# Side-chain swaps in a nanobody against an HTH hxlR-type domain-containing protein from Alphaproteobacteria

Target sequence: MTMQDGKTRFPEGHLTCPVRRTLSVISGKWTLLILHELMVQPRRFNALKRDLNGISQRLLTAQLKAMVEEGLVHREVHDVVPPHVEYSLTAKGHSLKPVIDALEAWGAAEIAAEPAG

Starting nanobody, numbered sequentially along the chain: DVQLVESGGGLVNPGGSLRLSCAASGRTFIINAMGWFRQAPGKEREFVVAITTSGKIVDAVSLEGRFTISRDNAKNTVYLQINSLRPEDTAVYYCASGNLDDDDDDYPPDYVDYWGQGTLVTVSS

Predicted starting complex, target first:
Amino acid sequence: MTMQDGKTRFPEGHLTCPVRRTLSVISGKWTLLILHELMVQPRRFNALKRDLNGISQRLLTAQLKAMVEEGLVHREVHDVVPPHVEYSLTAKGHSLKPVIDALEAWGAAEIAAEPAG
Amino acid sequence: DVQLVESGGGLVNPGGSLRLSCAASGRTFIINAMGWFRQAPGKEREFVVAITTSGKIVDAVSLEGRFTISRDNAKNTVYLQINSLRPEDTAVYYCASGNLDDDDDDYPPDYVDYWGQGTLVTVSS
Repeated sequence: MTMQDGKTRFPEGHLTCPVRRTLSVISGKWTLLILHELMVQPRRFNALKRDLNGISQRLLTAQLKAMVEEGLVHREVHDVVPPHVEYSLTAKGHSLKPVIDALEAWGAAEIAAEPAG
Repeated sequence: DVQLVESGGGLVNPGGSLRLSCAASGRTFIINAMGWFRQAPGKEREFVVAITTSGKIVDAVSLEGRFTISRDNAKNTVYLQINSLRPEDTAVYYCASGNLDDDDDDYPPDYVDYWGQGTLVTVSS
């Protein structure tokens, strides 16, 4: 919450919350799941789609494009023959590892606490 | 192992026509979309036309429908018919196999699993 004291903390007068800023970058389950998969290794599109069971081709395309534009993912076209396209995390994308790890740890505890069978 | 083998390239006059063939090994022809890309000297590989597993044809709007894909299921072969050839159509033409949904409007190389070796089409200027 930004306090008004004769001058705003930001020129536009808007309230900026760090959590809100983070969510603007990583909102939606597919963004986080893509980050999780790419933490392991770079991936080609169809391998990533296979590992993200249930995502449509159109949605994965849109998500990857958005993540490239946000600077989280790097799309590399290897210009050899045959060419191939590979997606990997940027330094900014890798910097979200502690966030991904926290999500994973919390989820694992929930799964472990579920009643047997 | 998946193999895609193109043939039919060569030298042609402007305004002419040419038919390229791509013979595909077994399962990829049945389970994947089949398509054609091209790469002109100094340019990025670009999508030309594809046919989905359901038989829907998706073609590059920028090529004005001069490129027609067809298939012969008995021979596991797809064809590219190129009409009204222009010097700017000079390129190496590649057969491609990969994922393409019926509602896709484009086929970026990201979706391609397998490429052929390419066949050269030269249109005399």

All structures and binding outcomes described here are computed predictions rather than measurements.

## 1. p.Asp103Asn and p.Asp110Glu

This pair of CDR3 swaps greatly weakens predicted affinity. In the parent sequence, Asp110 lies against target Phe45 and Val85, forms a salt bridge with Arg75 and hydrogen-bonds to Tyr87, whereas Asp103 only grazes target Arg58. The variant has no reliable docked model, so neither the longer acid nor the lost charge can be singled out.

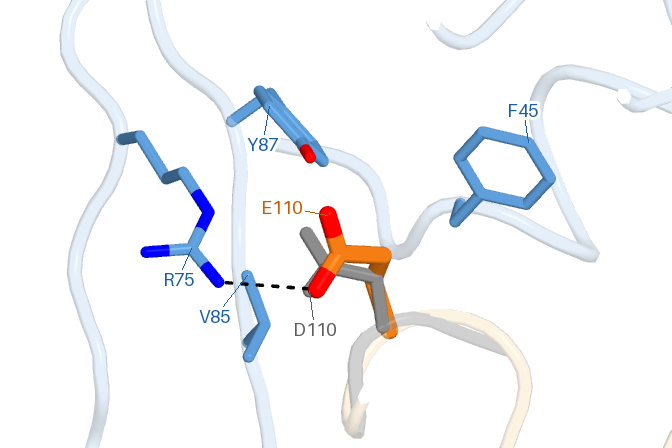
The p.Asp110Glu swap beside target Phe45, Arg75, Val85 and Tyr87, with the old side chain gray, the new one orange and target residues blue. Only one of the repeated predictions is pictured each time, with dashes for its possible hydrogen bonds; the text follows the consensus of the predictions, so the two can differ.

## 2. p.Asn99Ser, p.Pro109Ala, p.Asp110Ser and p.Val112Phe

Compared with the parent sequence, this variant's predicted binding is far worse, and its placement is uncertain. Serine cannot replace the salt bridge from Asp110 to target Arg75, and may be too short to keep the hydrogen bond from Asn99 to target Asn46. Either loss could contribute, as could the other swaps.

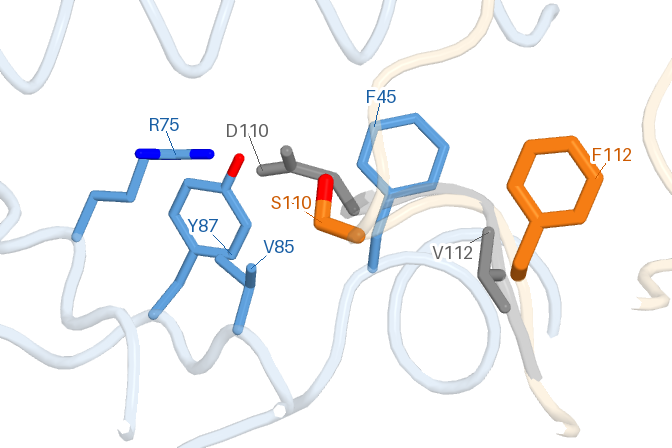
The p.Asp110Ser and p.Val112Phe swaps, overlaid on the earlier pose, with target Phe45, Arg75, Val85 and Tyr87.

## 3. p.Ile30Ser and p.Pro108Leu

With these swaps, the nanobody is expected to bind more tightly, and both are carried forward. Position 30, in CDR1, makes no lasting target contact either way. Leu108 brushes target Thr61, which the proline did not. So light a touch hardly explains the gain, and removing proline's backbone constraint may also matter.

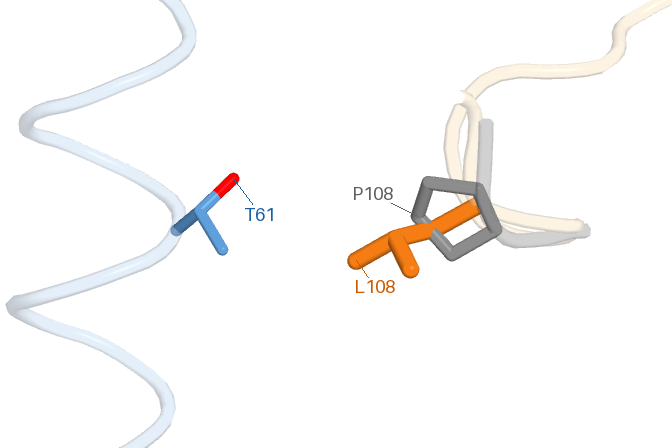
The p.Pro108Leu swap with target Thr61.

## 4. p.Asp104Val

This swap improves predicted affinity and joins the parent sequence. Asp104 hydrogen-bonds to target Gln57, while valine packs against it. Binder Asp101 also gains packing and a backbone hydrogen bond with Gln57, although Asn99 loses its hydrogen bond to target Asn46. A compact hydrophobic side chain may help this acidic loop settle around the glutamine.

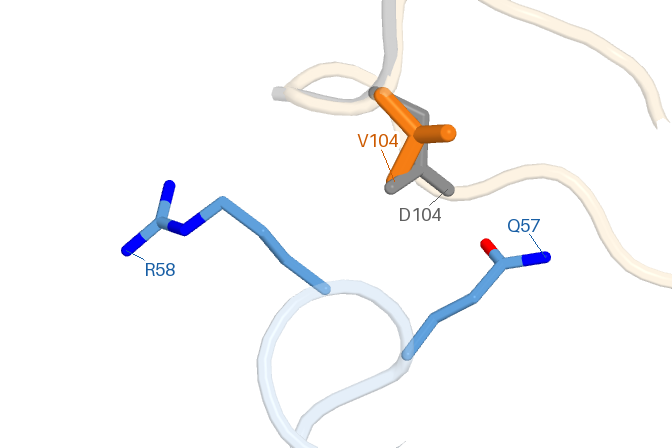
The p.Asp104Val swap with target Gln57 and Arg58.

## 5. p.Pro109Val

This variant's computed binding is about equivalent to that of the parent sequence, which is retained. Proline skims target Val85, and valine skims both Val85 and Arg75. Such marginal contact suggests that either small nonpolar residue suffices.

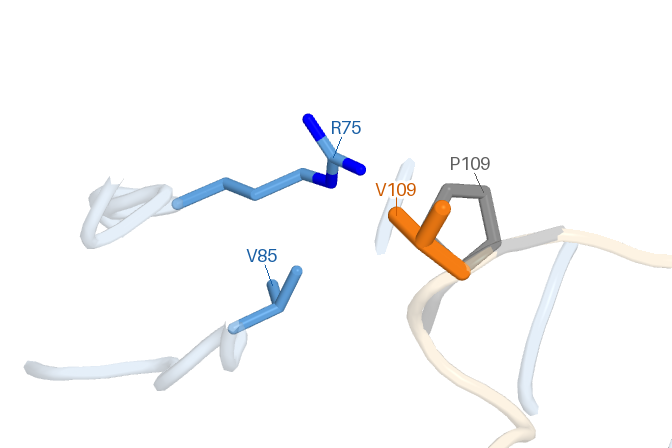
The p.Pro109Val swap with target Arg75 and Val85.

## 6. p.Gly98Glu, p.Tyr111Leu, p.Val112Gln and p.Asp113Trp

This variant is predicted to bind much more loosely and cannot be placed with confidence. Tyr111 normally packs against target Phe45 and Gln57 and hydrogen-bonds to Thr61, while Asp113 hydrogen-bonds to target Asn46. Leucine lacks tyrosine's ring and hydroxyl, and tryptophan replaces a small acid with bulk, but the individual effects are unresolved.

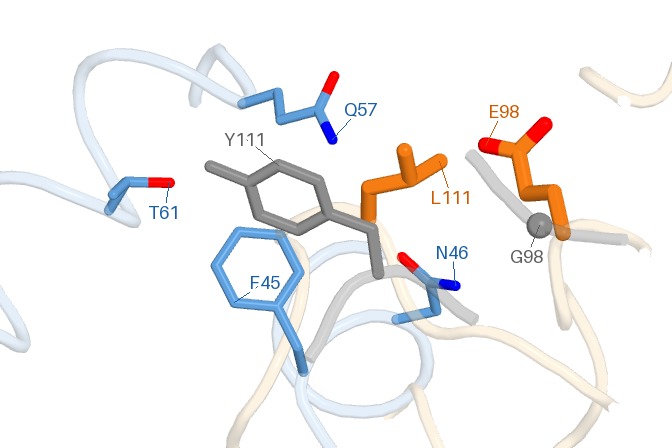
The p.Tyr111Leu and p.Gly98Glu swaps, overlaid on the earlier pose, with target Phe45, Asn46, Gln57 and Thr61.

## 7. p.Asp103Glu and p.Asp110Glu

Together, these swaps weaken predicted affinity. Asp103, which forms a salt bridge with target Arg58 in the current parent sequence, gives way to a glutamate that instead makes packing contact and a backbone hydrogen bond. Glu110 keeps the aspartate's contacts and adds packing against target Tyr87. The lost salt bridge or strain from the longer side chains may be responsible.

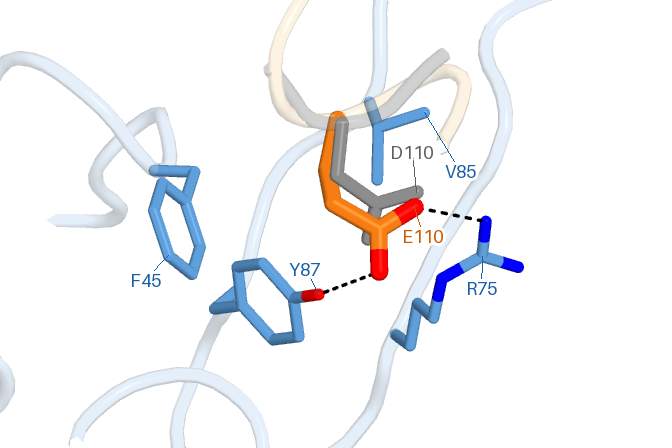
The p.Asp110Glu swap with target Phe45, Arg75, Val85 and Tyr87.

## 8. p.Ile31Gly, p.Met34Arg, p.Asn99Phe and p.Asp106Glu

Predicted binding is better than that of the parent sequence, and all of these swaps are adopted. Glu106 forms a salt bridge with target Lys65, plausibly because it reaches farther than aspartate. Phe99 preserves the backbone hydrogen bond to target Gln57, and CDR1 positions 31 and 34 remain without stable target contact. The salt bridge is an attractive explanation, but its effect is not isolated.

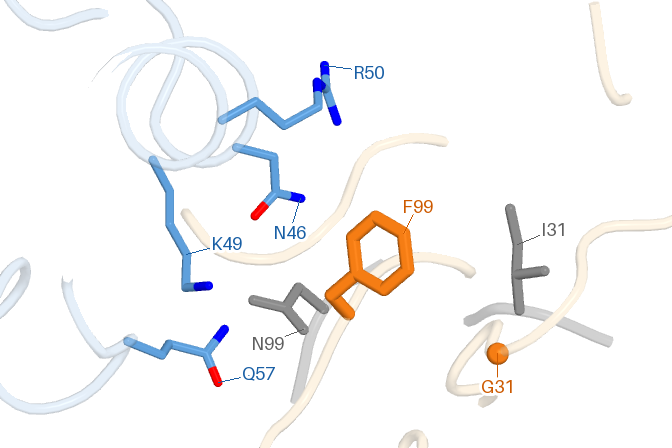
The p.Asn99Phe and p.Ile31Gly swaps with target Asn46, Lys49, Arg50 and Gln57.

## 9. p.Phe99Pro, p.Asp105Ser, p.Glu106Gly and p.Asp110Gly

The nanobody is expected to bind far more loosely with these swaps, and no dependable pose emerges. They remove the acids at 105, 106 and 110 that pair with target Arg58, Lys65 and Arg75, respectively. Proline also lacks a backbone NH, which could disturb the hydrogen bond from position 99 to target Gln57.

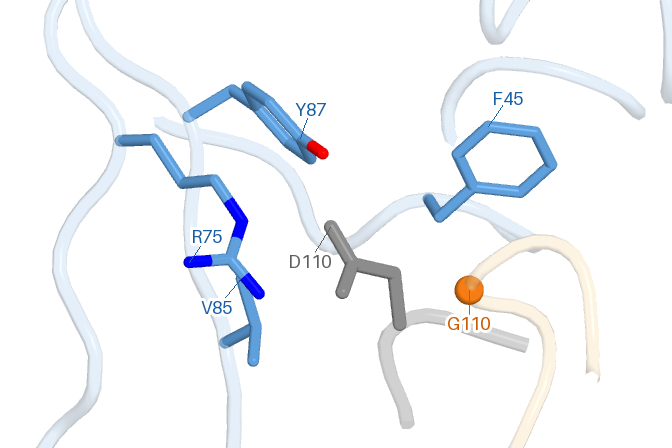
The p.Asp110Gly swap, overlaid on the earlier pose, with target Phe45, Arg75, Val85 and Tyr87.

## 10. p.Phe99Asp and p.Asp110Glu

This combination sharply lowers predicted affinity. Asp99 retains the backbone hydrogen bond to target Gln57, and Glu110 again keeps the aspartate's partners while packing against target Tyr87. The contacts therefore do not explain the decline.

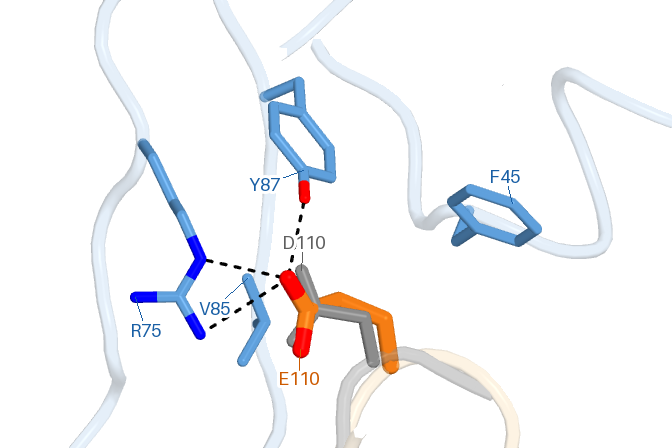
The p.Asp110Glu swap with target Phe45, Arg75, Val85 and Tyr87.

## 11. p.Phe99Asp, p.Leu100Phe, p.Val104Asp and p.Asp105Glu

Against the parent sequence, computed binding is far worse. Positions 99 and 100 contact target Gln57 as before. Asp104 gives up valine's packing on Gln57 and forms a salt bridge with target Arg58, while position 105 loses both its packing and its salt bridge with that arginine. Pairing Arg58 with a different acid apparently does not offset the other changes.

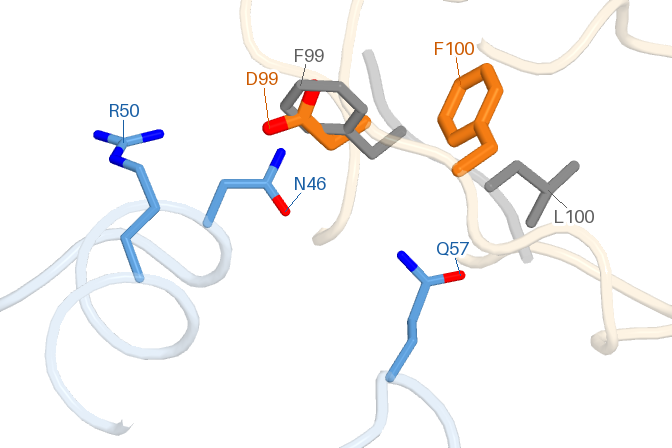
The p.Phe99Asp and p.Leu100Phe swaps with target Asn46, Arg50 and Gln57.

## 12. p.Phe99Asn and p.Leu108Glu

This variant is modelled as binding more loosely. Yet Asn99 keeps the backbone hydrogen bond to target Gln57, Glu108 trades a faint touch on target Thr61 for a salt bridge with Lys65, and Asp103 gains a backbone hydrogen bond to target Arg58. These gains leave the result unexplained, though the hydrophobic character of Phe99 or Leu108 may be worth more.

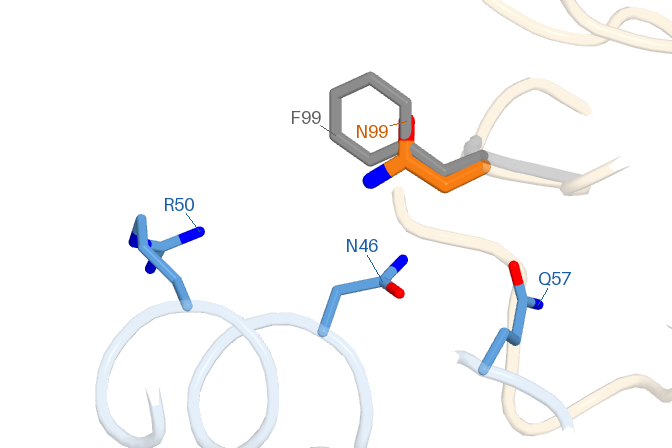
The p.Phe99Asn swap with target Asn46, Arg50 and Gln57.

## 13. p.Phe99Leu, p.Asp103Asn, p.Asp110Asn and p.Tyr111Gly

These swaps greatly reduce predicted affinity and leave the binding mode uncertain. Asn110 lacks the charge that pairs with target Arg75, and Gly111 has no side chain to offer target Phe45, Gln57 or Thr61. These losses seem likelier causes than the changes at 99 and 103, although they are not tested separately.

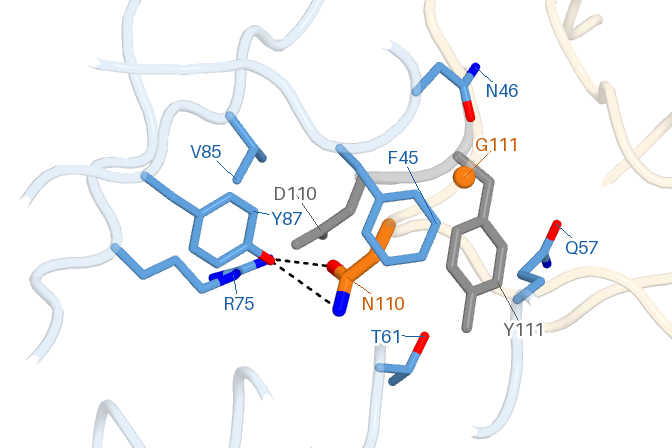
The p.Asp110Asn and p.Tyr111Gly swaps with target Phe45, Asn46, Gln57, Thr61, Arg75, Val85 and Tyr87.

## 14. p.Leu100Arg

This variant's predicted binding is far worse than that of the parent sequence. Leucine only grazes target Gln57, whereas arginine gains a backbone hydrogen bond to it but brings positive charge close to target Lys49. Binder Phe99 loses its own bond to Gln57, and framework Trp115 stops packing against target Pro83. Charge repulsion plausibly displaces the loop.

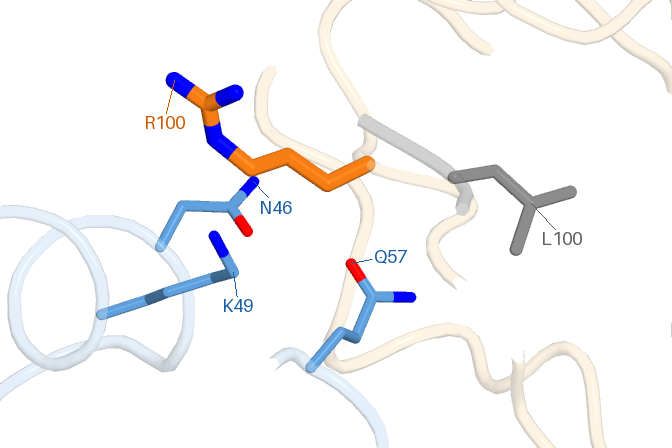
The p.Leu100Arg swap with target Asn46, Lys49 and Gln57.

## 15. p.Asp101Ser, p.Asp103Phe, p.Tyr111Phe and p.Asp113Gly

Much looser binding is predicted for this variant, which has no trustworthy docked structure. Phe111 keeps the ring but lacks the hydroxyl that likely bonds to target Thr61. Glycine removes the Asp113 side chain from target Asn46, and serine shortens Asp101, which packs against target Gln57. With three acids also gone, no one cause stands out.

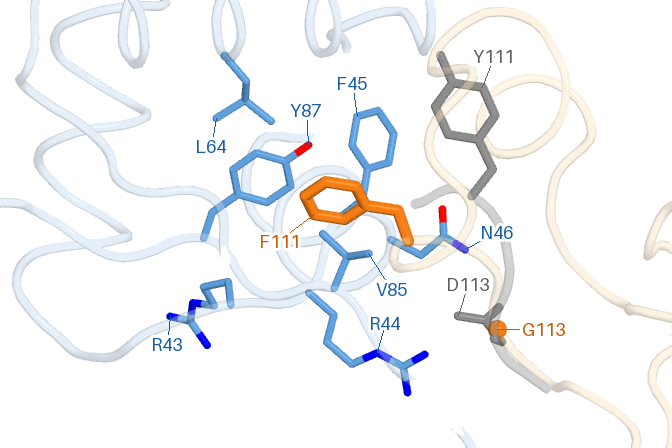
The p.Tyr111Phe and p.Asp113Gly swaps, overlaid on the earlier pose, with target Arg43, Arg44, Phe45, Asn46, Leu64, Val85 and Tyr87.

## 16. p.Val104Gly

This swap alone severely weakens predicted affinity, and the complex can no longer be modelled confidently. Glycine removes valine's packing against target Gln57 and adds backbone flexibility. Position 104 thus appears to need a side chain, perhaps to shape the loop as well as to touch the target.

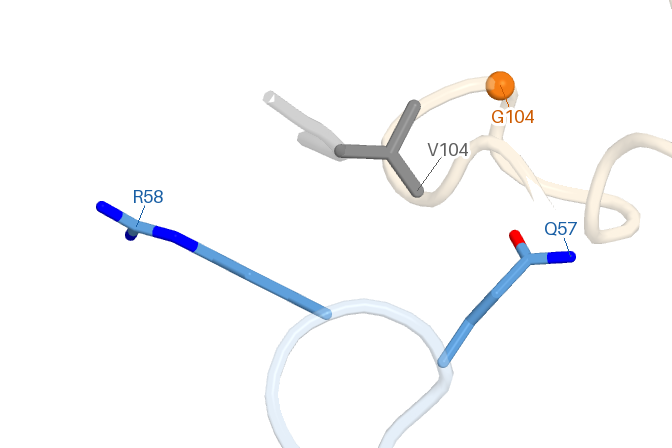
The p.Val104Gly swap, overlaid on the earlier pose, with target Gln57 and Arg58.

## 17. p.Ile57Thr and p.Tyr107Phe

Computed binding is essentially equivalent, so the parent sequence stands. Neither binder position 57, in CDR2, nor position 107, in CDR3, contacts the target consistently before or after, which fits the neutral result.

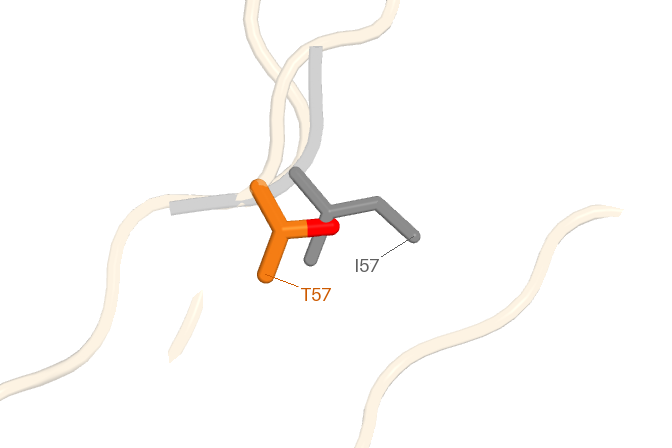
The p.Ile57Thr swap, with no target residue near enough to be drawn.

## 18. p.Val104Ile and p.Glu106Tyr

This variant is expected to bind far more loosely. Ile104 still packs against target Gln57 and extends to Arg58, but Tyr106 loses the salt bridge with target Lys65 and finds no stable partner. The missing charge pair is the more obvious cause, though isoleucine's extra bulk cannot be excluded.

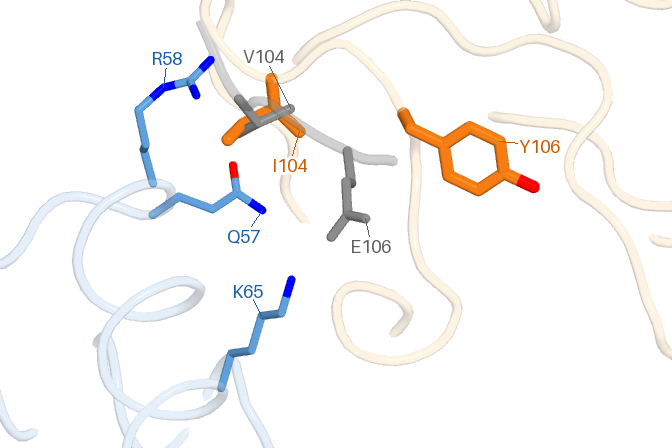
The p.Val104Ile and p.Glu106Tyr swaps with target Gln57, Arg58 and Lys65.

## The best design and what the target favors

The best design is variant 8, which carries p.Ile30Ser, p.Ile31Gly, p.Met34Arg, p.Asn99Phe, p.Asp104Val, p.Asp106Glu and p.Pro108Leu. Its predicted binding is far better than that of the starting nanobody, and its interface is modelled with confidence.

Final sequence: DVQLVESGGGLVNPGGSLRLSCAASGRTFSGNARGWFRQAPGKEREFVVAITTSGKIVDAVSLEGRFTISRDNAKNTVYLQINSLRPEDTAVYYCASGFLDDDVDEYLPDYVDYWGQGTLVTVSS

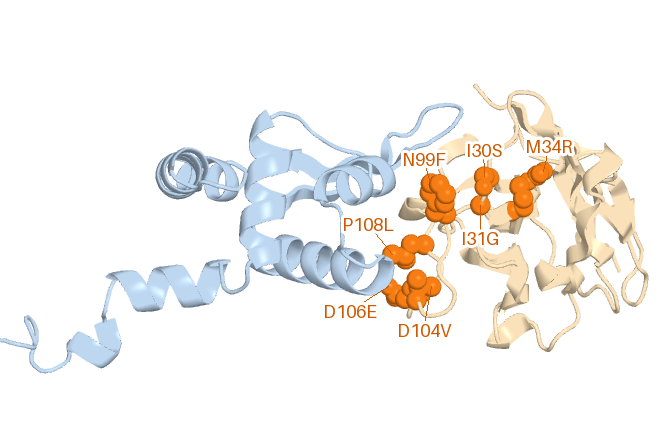
The final complex, with the target pale blue, the binder pale orange and side chains that differ from the start as orange spheres.

The predictions favor a CDR3 that meets the target's basic residues with well-placed acids: Asp105 for Arg58, Glu106 for Lys65 and Asp110 for Arg75. Binder Asp110 and Tyr111 both rest on target Phe45, with hydrogen bonds to target Tyr87 and Thr61, respectively. Every variant altering either fares worse, even with glutamate at 110, although each also carries other swaps.

Around target Gln57, the models favor compact, hydrophobic valine at 104, the only gain traced to a single swap, alongside Asp101 and the backbone of Phe99. Binder Asp113 supplies a small polar partner for target Asn46, and the Val112 backbone bonds to target Arg44. From the framework, Trp115 packs against target Pro82 and Pro83, and Arg45 against Pro83.

The predictions argue most directly against glycine at binder position 104 and against arginine at 100, near target Lys49. They also discourage stripping the paired acids or assuming that an extra salt bridge will help. Modest changes at binder positions 57, 107 and 109 appear tolerated, without predicted benefit.